Scientist: How can a small protein satisfy both the backbone hydrogen bonds of exposed strands and the greasy and charged side chains around them? That is the problem at this site on an RloB domain-containing protein from Candidatus Methanarcanum hacksteinii.

The target sequence is: MAIVADVDEHTADEVRETMRVCVKEHIEFYVSNIDFEVWLLMHFEDMTKWIERDDLIERLSNHLRRPYEKGASIVADDDMIDNAVRRGMKDIHVVENAVGRCLLGDRSRTTVHLLVNRLSDYA

The starting minibinder is: GKVSFSKEELEEFVKLALKIMRSSKKYFVALPLEPNAILLDYDKKKKILSAHIIKRGKGIKYVGFKIKVKDEKDLEKKIKKLAEKSIKEINR

Structure prediction before any mutation:
Amino acid sequence: MAIVADVDEHTADEVRETMRVCVKEHIEFYVSNIDFEVWLLMHFEDMTKWIERDDLIERLSNHLRRPYEKGASIVADDDMIDNAVRRGMKDIHVVENAVGRCLLGDRSRTTVHLLVNRLSDYA
Amino acid sequence: GKVSFSKEELEEFVKLALKIMRSSKKYFVALPLEPNAILLDYDKKKKILSAHIIKRGKGIKYVGFKIKVKDEKDLEKKIKKLAEKSIKEINR
């Protein structure tokens, strides 16, 4: 089992505390700053700076050519997934210190590509 | 091959989901069912339980489901219902 956390308005200490509990309970922990939509947007474009929540939604809507709503169904082909994973791996390539890098707040970041890689390696 | 979970796995997932969803944290509770995954979150204000499915095939299909939750007593039942619906989608 896993927790996939949005940093959102949580403090760095709150997120680190959740991570410590997850490690103790043998629960996987993944995080996106500011939220999961960072991972979704990485299917379409590079993530090199901080992008505000409303701007994430606007950019996603433009790529999808329809309004993005949380929980919308999205199809990513193999090339889109490879690009998203590649973009994530260039920034965070190991689980070690991965959460700390997301908590810096200097740019939009995610570790969800590590979850997706782990799921894909099983297949 | 068909993806499934044991009763024990479902019960453990539901317990973790309830614990997180009753907290103030905006986290997804995820059940990896390799090569797929089911992510659940709950909007307490709107009383909307959402599933976000990572469905692996040719690429990934991110599939979303939403269900209205009547009250806190209804939450556990709706988590089970949405988890089962998500498994059916993965196996489709």

Colleague: Every structure and binding effect here is a prediction, not a measurement. Each variant mutates the running best binder, initially the starting design, and is compared with it.

Scientist: What does P35->Y + Y62->G do?

Colleague: It ranks far worse. On binder strand 4, Y62 hydrogen-bonds to target W39 and H43, packs against L40, H43 and I74, and pairs backbones with I74. Glycine gives up nearly all of this. The new loop tyrosine reaches target S120 and Y122, though the mutations' effects cannot be separated.

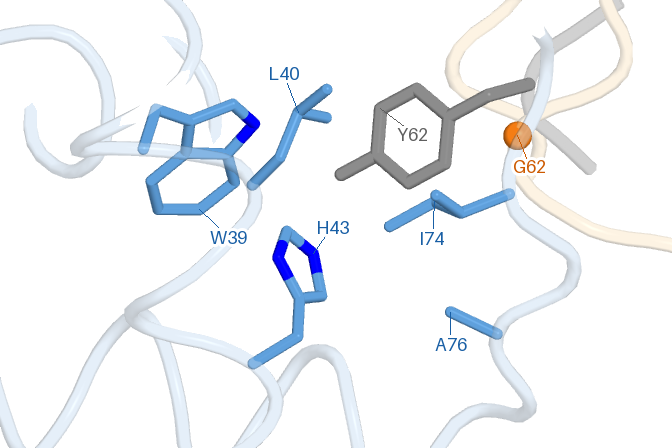
Binder Y62->G, with the old side chain gray, the new residue orange, and target W39, L40, H43, I74 and A76 blue. Here and below, any dashes link polar atoms that lie close in one sampled model; the text counts only contacts that most of the models share.

Scientist: And E12->V + I60->L?

Colleague: The modelled interaction gets much weaker. Valine in helix 1 meets target M1. Leucine on strand 4 still touches target I81 but lacks isoleucine's backbone hydrogen bond to A76, so side-chain shape may matter for strand pairing.

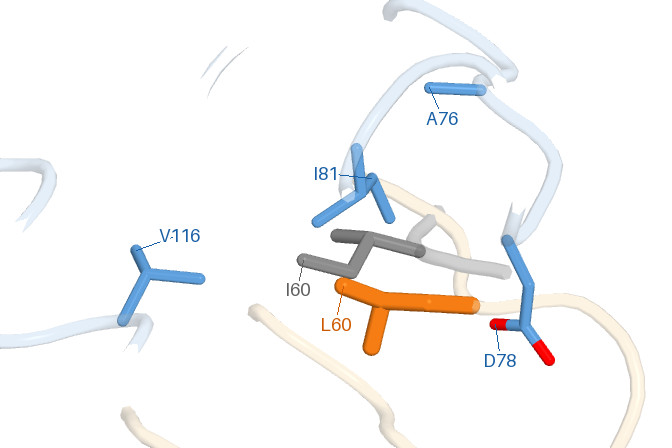
Binder I60->L with target A76, D78, I81 and V116.

Scientist: What about V29->T?

Colleague: It ranks worse. Either residue on strand 1 only grazes target A2 and I3, so local contacts don't explain it. Elsewhere, binder A37 leaves target L119, and binder R56 loses its salt bridge to target D78.

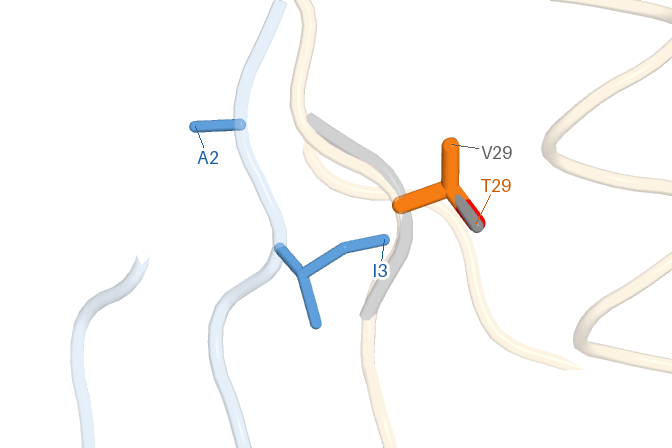
Binder V29->T with target A2 and I3.

Scientist: How does E34->Q + K61->H fare?

Colleague: The ranking is essentially unchanged, and neither mutation is kept. Loop residue 34 trades its salt bridge with target R118 for a hydrogen bond to that residue's backbone, while histidine on strand 4 rests against target V75. The salt bridge seems replaceable.

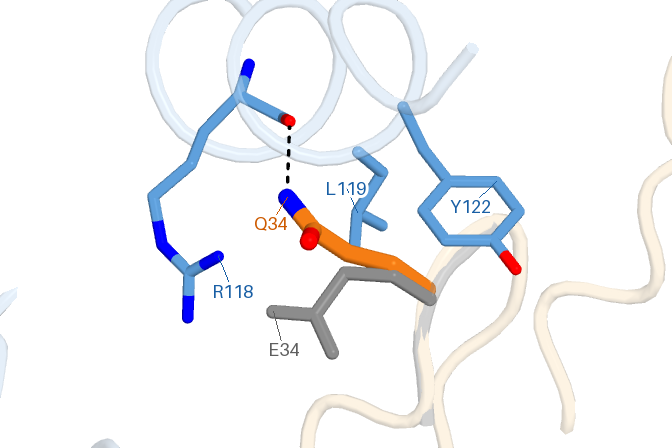
Binder E34->Q with target R118, L119 and Y122.

Scientist: And L16->F + A37->Y?

Colleague: That variant ranks far worse. L16 in helix 1 normally nestles against target M1, I3 and I27, and A37 on strand 2 against target L119. Aromatic rings may be too bulky, but the variant cannot be placed reliably, so its contacts are unknown.

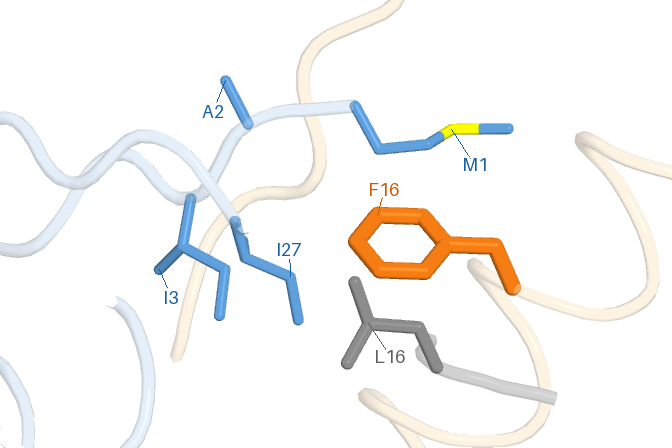
Binder L16->F with target M1, A2, I3 and I27.

Scientist: What happens with F28->S + R56->K?

Colleague: The modelled interaction becomes far weaker. Serine preserves strand 1's backbone pairing with target V4 but loses the ring's contacts with F36 and K70. On strand 3, lysine retains the charge without arginine's salt bridge to target D78 or hydrogen bond to S120. Either loss could matter.

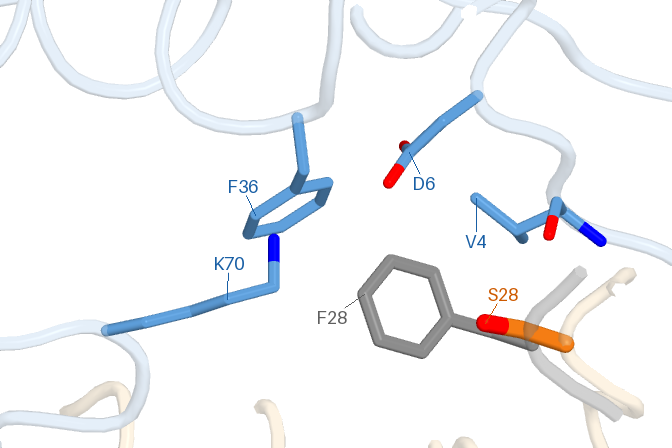
Binder F28->S with target V4, D6, F36 and K70.

Scientist: What about E34->K + Y62->F?

Colleague: It ranks much worse. Lysine loses the salt bridge to target R118. Phenylalanine stays against target H43 and I74 but, lacking a hydroxyl, makes no hydrogen bonds to W39 or H43, and it also leaves L40. The hydroxyl may be important, though this pair doesn't isolate it.

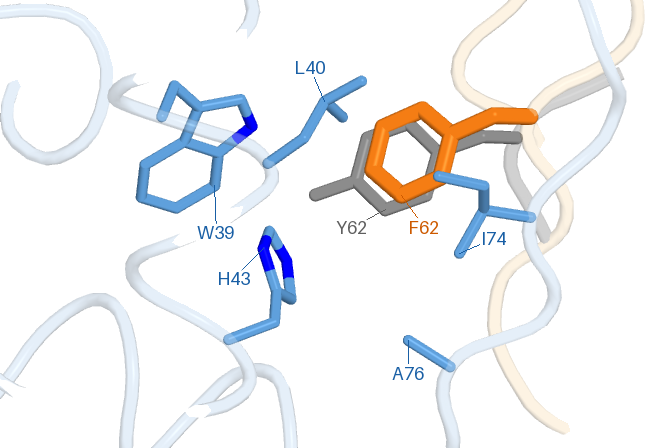
Binder Y62->F with target W39, L40, H43, I74 and A76.

Scientist: And I20->A + K66->E?

Colleague: A much weaker modelled interaction results. Alanine in helix 1 scarcely reaches target I3, which isoleucine covers. On strand 4, glutamate cannot donate lysine's hydrogen bond to the backbone of target K70, and it forms no salt bridge there despite the opposite charges.

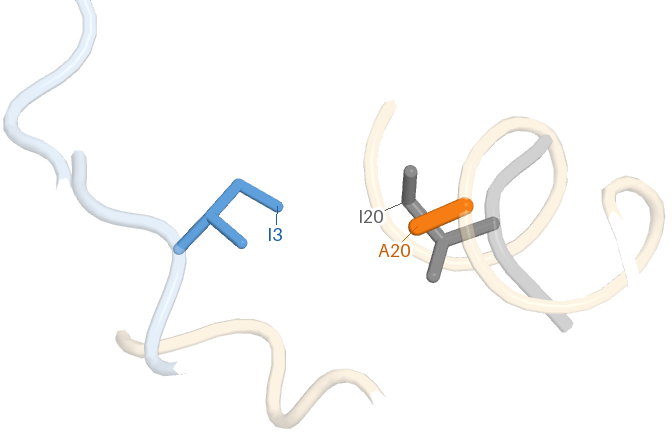
Binder I20->A with target I3.

Scientist: What does Y62->I do?

Colleague: It ranks far worse. Isoleucine only brushes target S73 and I74, losing tyrosine's packing, side-chain hydrogen bonds and backbone pairing. This single mutation suggests that hydrophobicity alone is insufficient beside target W39 and H43, whose rings carry polar nitrogens.

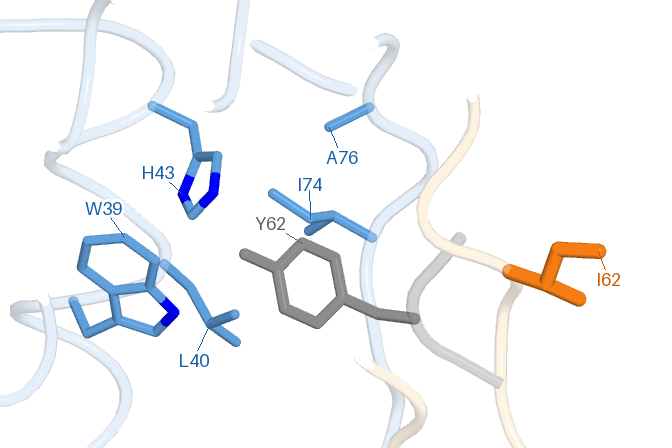
Binder Y62->I with target W39, L40, H43, I74 and A76.

Scientist: How about K26->Y + A30->W?

Colleague: The modelled interaction gets far weaker. The loop tyrosine lies against target A5 and T18, and the strand 1 tryptophan against M1. However, these positions lose their backbone hydrogen bonds to target H10 and A2. The added bulk plausibly displaces the strand.

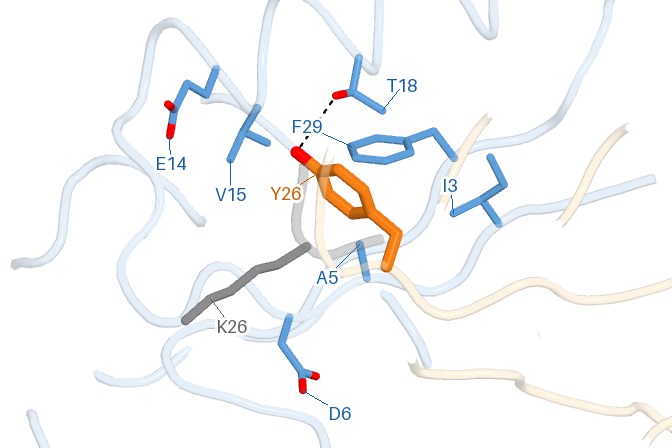
Binder K26->Y, with the old binder laid onto the new pose, near target I3, A5, D6, E14, V15, T18 and F29.

Scientist: And K58->R + G59->P?

Colleague: This loop variant ranks worse. Arginine gains salt bridges to target D78 and D82, and proline meets I81 and V116. Yet target D78 loses both its hydrogen bond from the glycine backbone and its salt bridge to binder R56. The gains may not repay those losses.

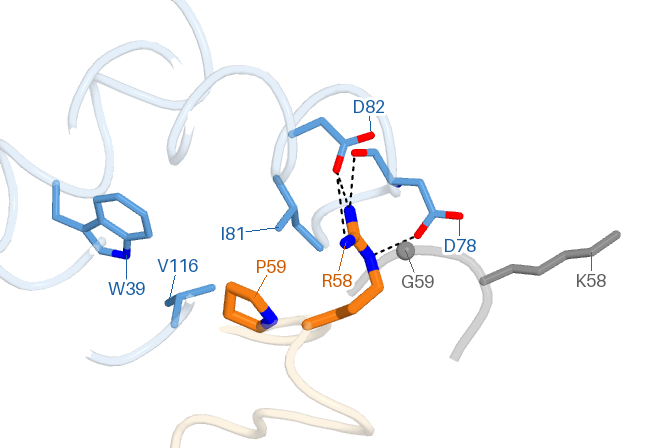
Binder K58->R + G59->P, with the old binder laid onto the new pose, near target W39, D78, I81, D82 and V116.

Scientist: What happens with E34->K + P35->A?

Colleague: It ranks better and becomes the running best. Lysine gives up the salt bridge to target R118. Where proline only skims the target helix, alanine settles against target Y122 and A123. A more flexible loop may fit better, but neither mutation can take sole credit.

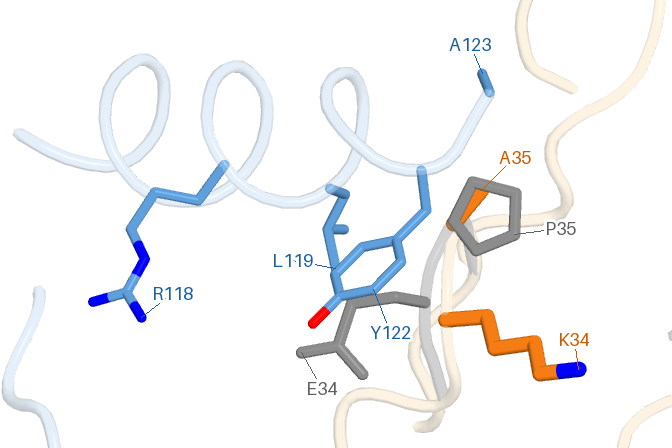
Binder E34->K + P35->A with target R118, L119, Y122 and A123.

Scientist: What about H52->L?

Colleague: The modelled interaction gets stronger, and leucine is carried forward. By this stage, histidine on strand 3 hardly engages target K70 and G71. Leucine fits against target F36 and G71, probably offering that aromatic ring a better nonpolar partner. Binder I60 also gains contact with target A76 and V116.

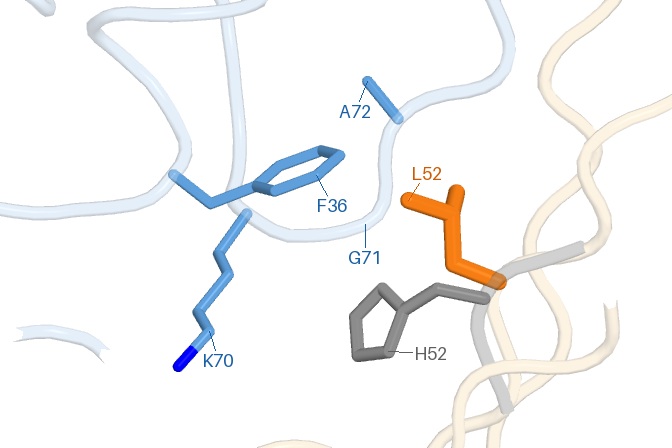
Binder H52->L with target F36, K70, G71 and A72.

Scientist: And V29->P?

Colleague: It ranks far worse. Valine has little direct contact to lose, but neighbouring binder F28 leaves target F36 and binder P32 leaves target R118, even as binder K26 gains backbone pairing with target D6. Proline may reshape strand 1 in a way that suits its present neighbours poorly.

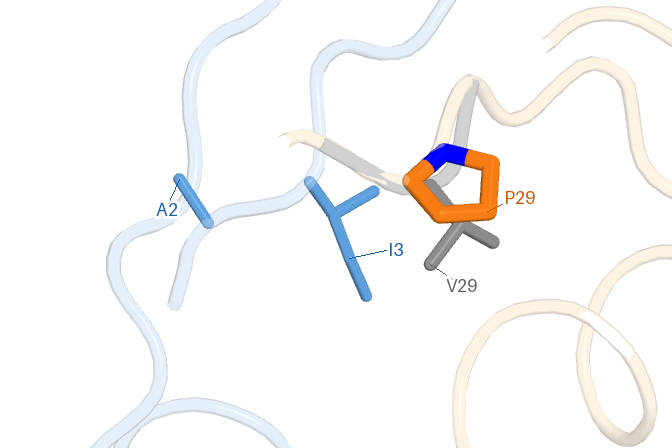
Binder V29->P with target A2 and I3.

Scientist: How does F28->Y + V29->P fare?

Colleague: It ranks better, so both mutations join the running best. Tyrosine keeps the pairing with target V4 and exchanges contact with F36 for packing and hydrogen bonds with D6 and K70. Binder K26 again pairs with target D6. Since proline alone ranks far worse, tyrosine makes the difference in this background, perhaps because its hydroxyl anchors the reshaped strand. Its effect without proline is unknown.

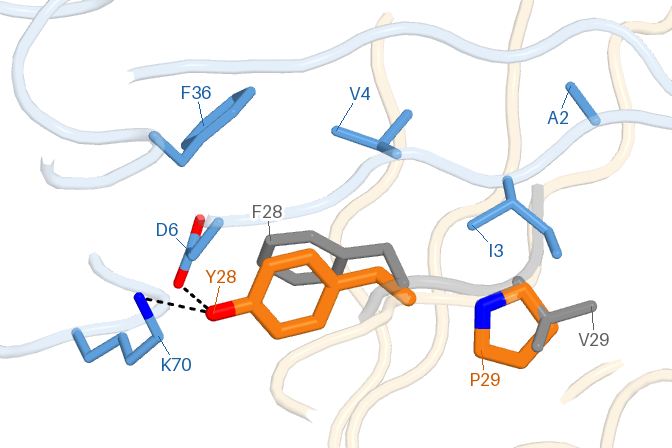
Binder F28->Y + V29->P with target A2, I3, V4, D6, F36 and K70.

Scientist: What about F13->K + Y62->Q?

Colleague: The modelled interaction is much weaker. The pair removes the helix 1 ring that covers target M1 and the tyrosine that bonds to target W39 and H43. No dependable binding arrangement emerges, so the new contacts cannot be described.

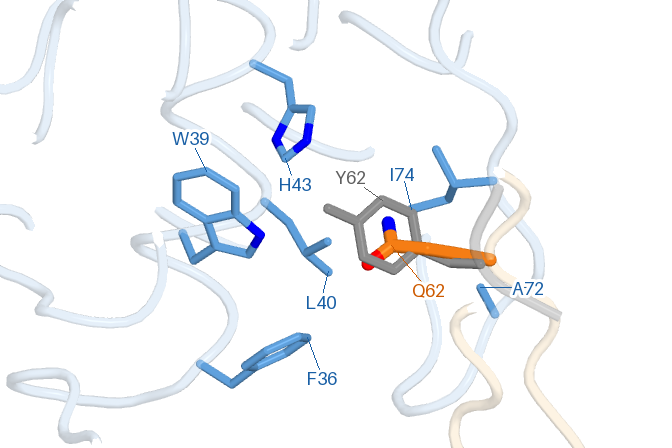
Binder Y62->Q, with the variant laid onto the earlier design's pose, near target F36, W39, L40, H43, A72 and I74.

Scientist: Which design is best overall?

Colleague: The one carrying F28->Y + V29->P + E34->K + P35->A + H52->L. It ranks far better than the start, and its interface is predicted with confidence.

Its sequence is: GKVSFSKEELEEFVKLALKIMRSSKKYYPALPLKANAILLDYDKKKKILSALIIKRGKGIKYVGFKIKVKDEKDLEKKIKKLAEKSIKEINR

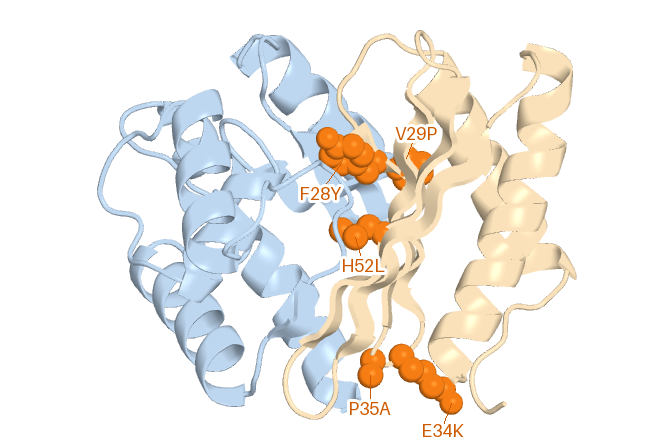
The final complex, with the target pale blue, the binder pale orange and side chains that differ from the start as orange spheres.

Scientist: So what does this target want from a binder?

Colleague: The predictions favor backbone pairing along two stretches: binder 26, 28 and 30 with target D6, V4 and A2, and binder 60 and 62 with target A76 and I74. Each stretch has a tyrosine that both packs and hydrogen-bonds: Y28 toward target D6 and K70, and Y62 toward target W39 and H43.

Around these, they favor hydrophobic binder F13, L16 and I20 over target M1 and I3, leucine at 52 against target F36, and small alanines at 35 and 37 by the target's last helix. Binder R56 and G59 hold target D78, whereas the salt bridge to target R118 appears dispensable.

They argue against replacing binder Y62, or placing threonine or proline at 29 beside F28. Less certainly, because the mutations come in pairs, they disfavor large rings at binder 16, 26, 30 and 37, and extra contacts bought at the cost of backbone hydrogen bonds.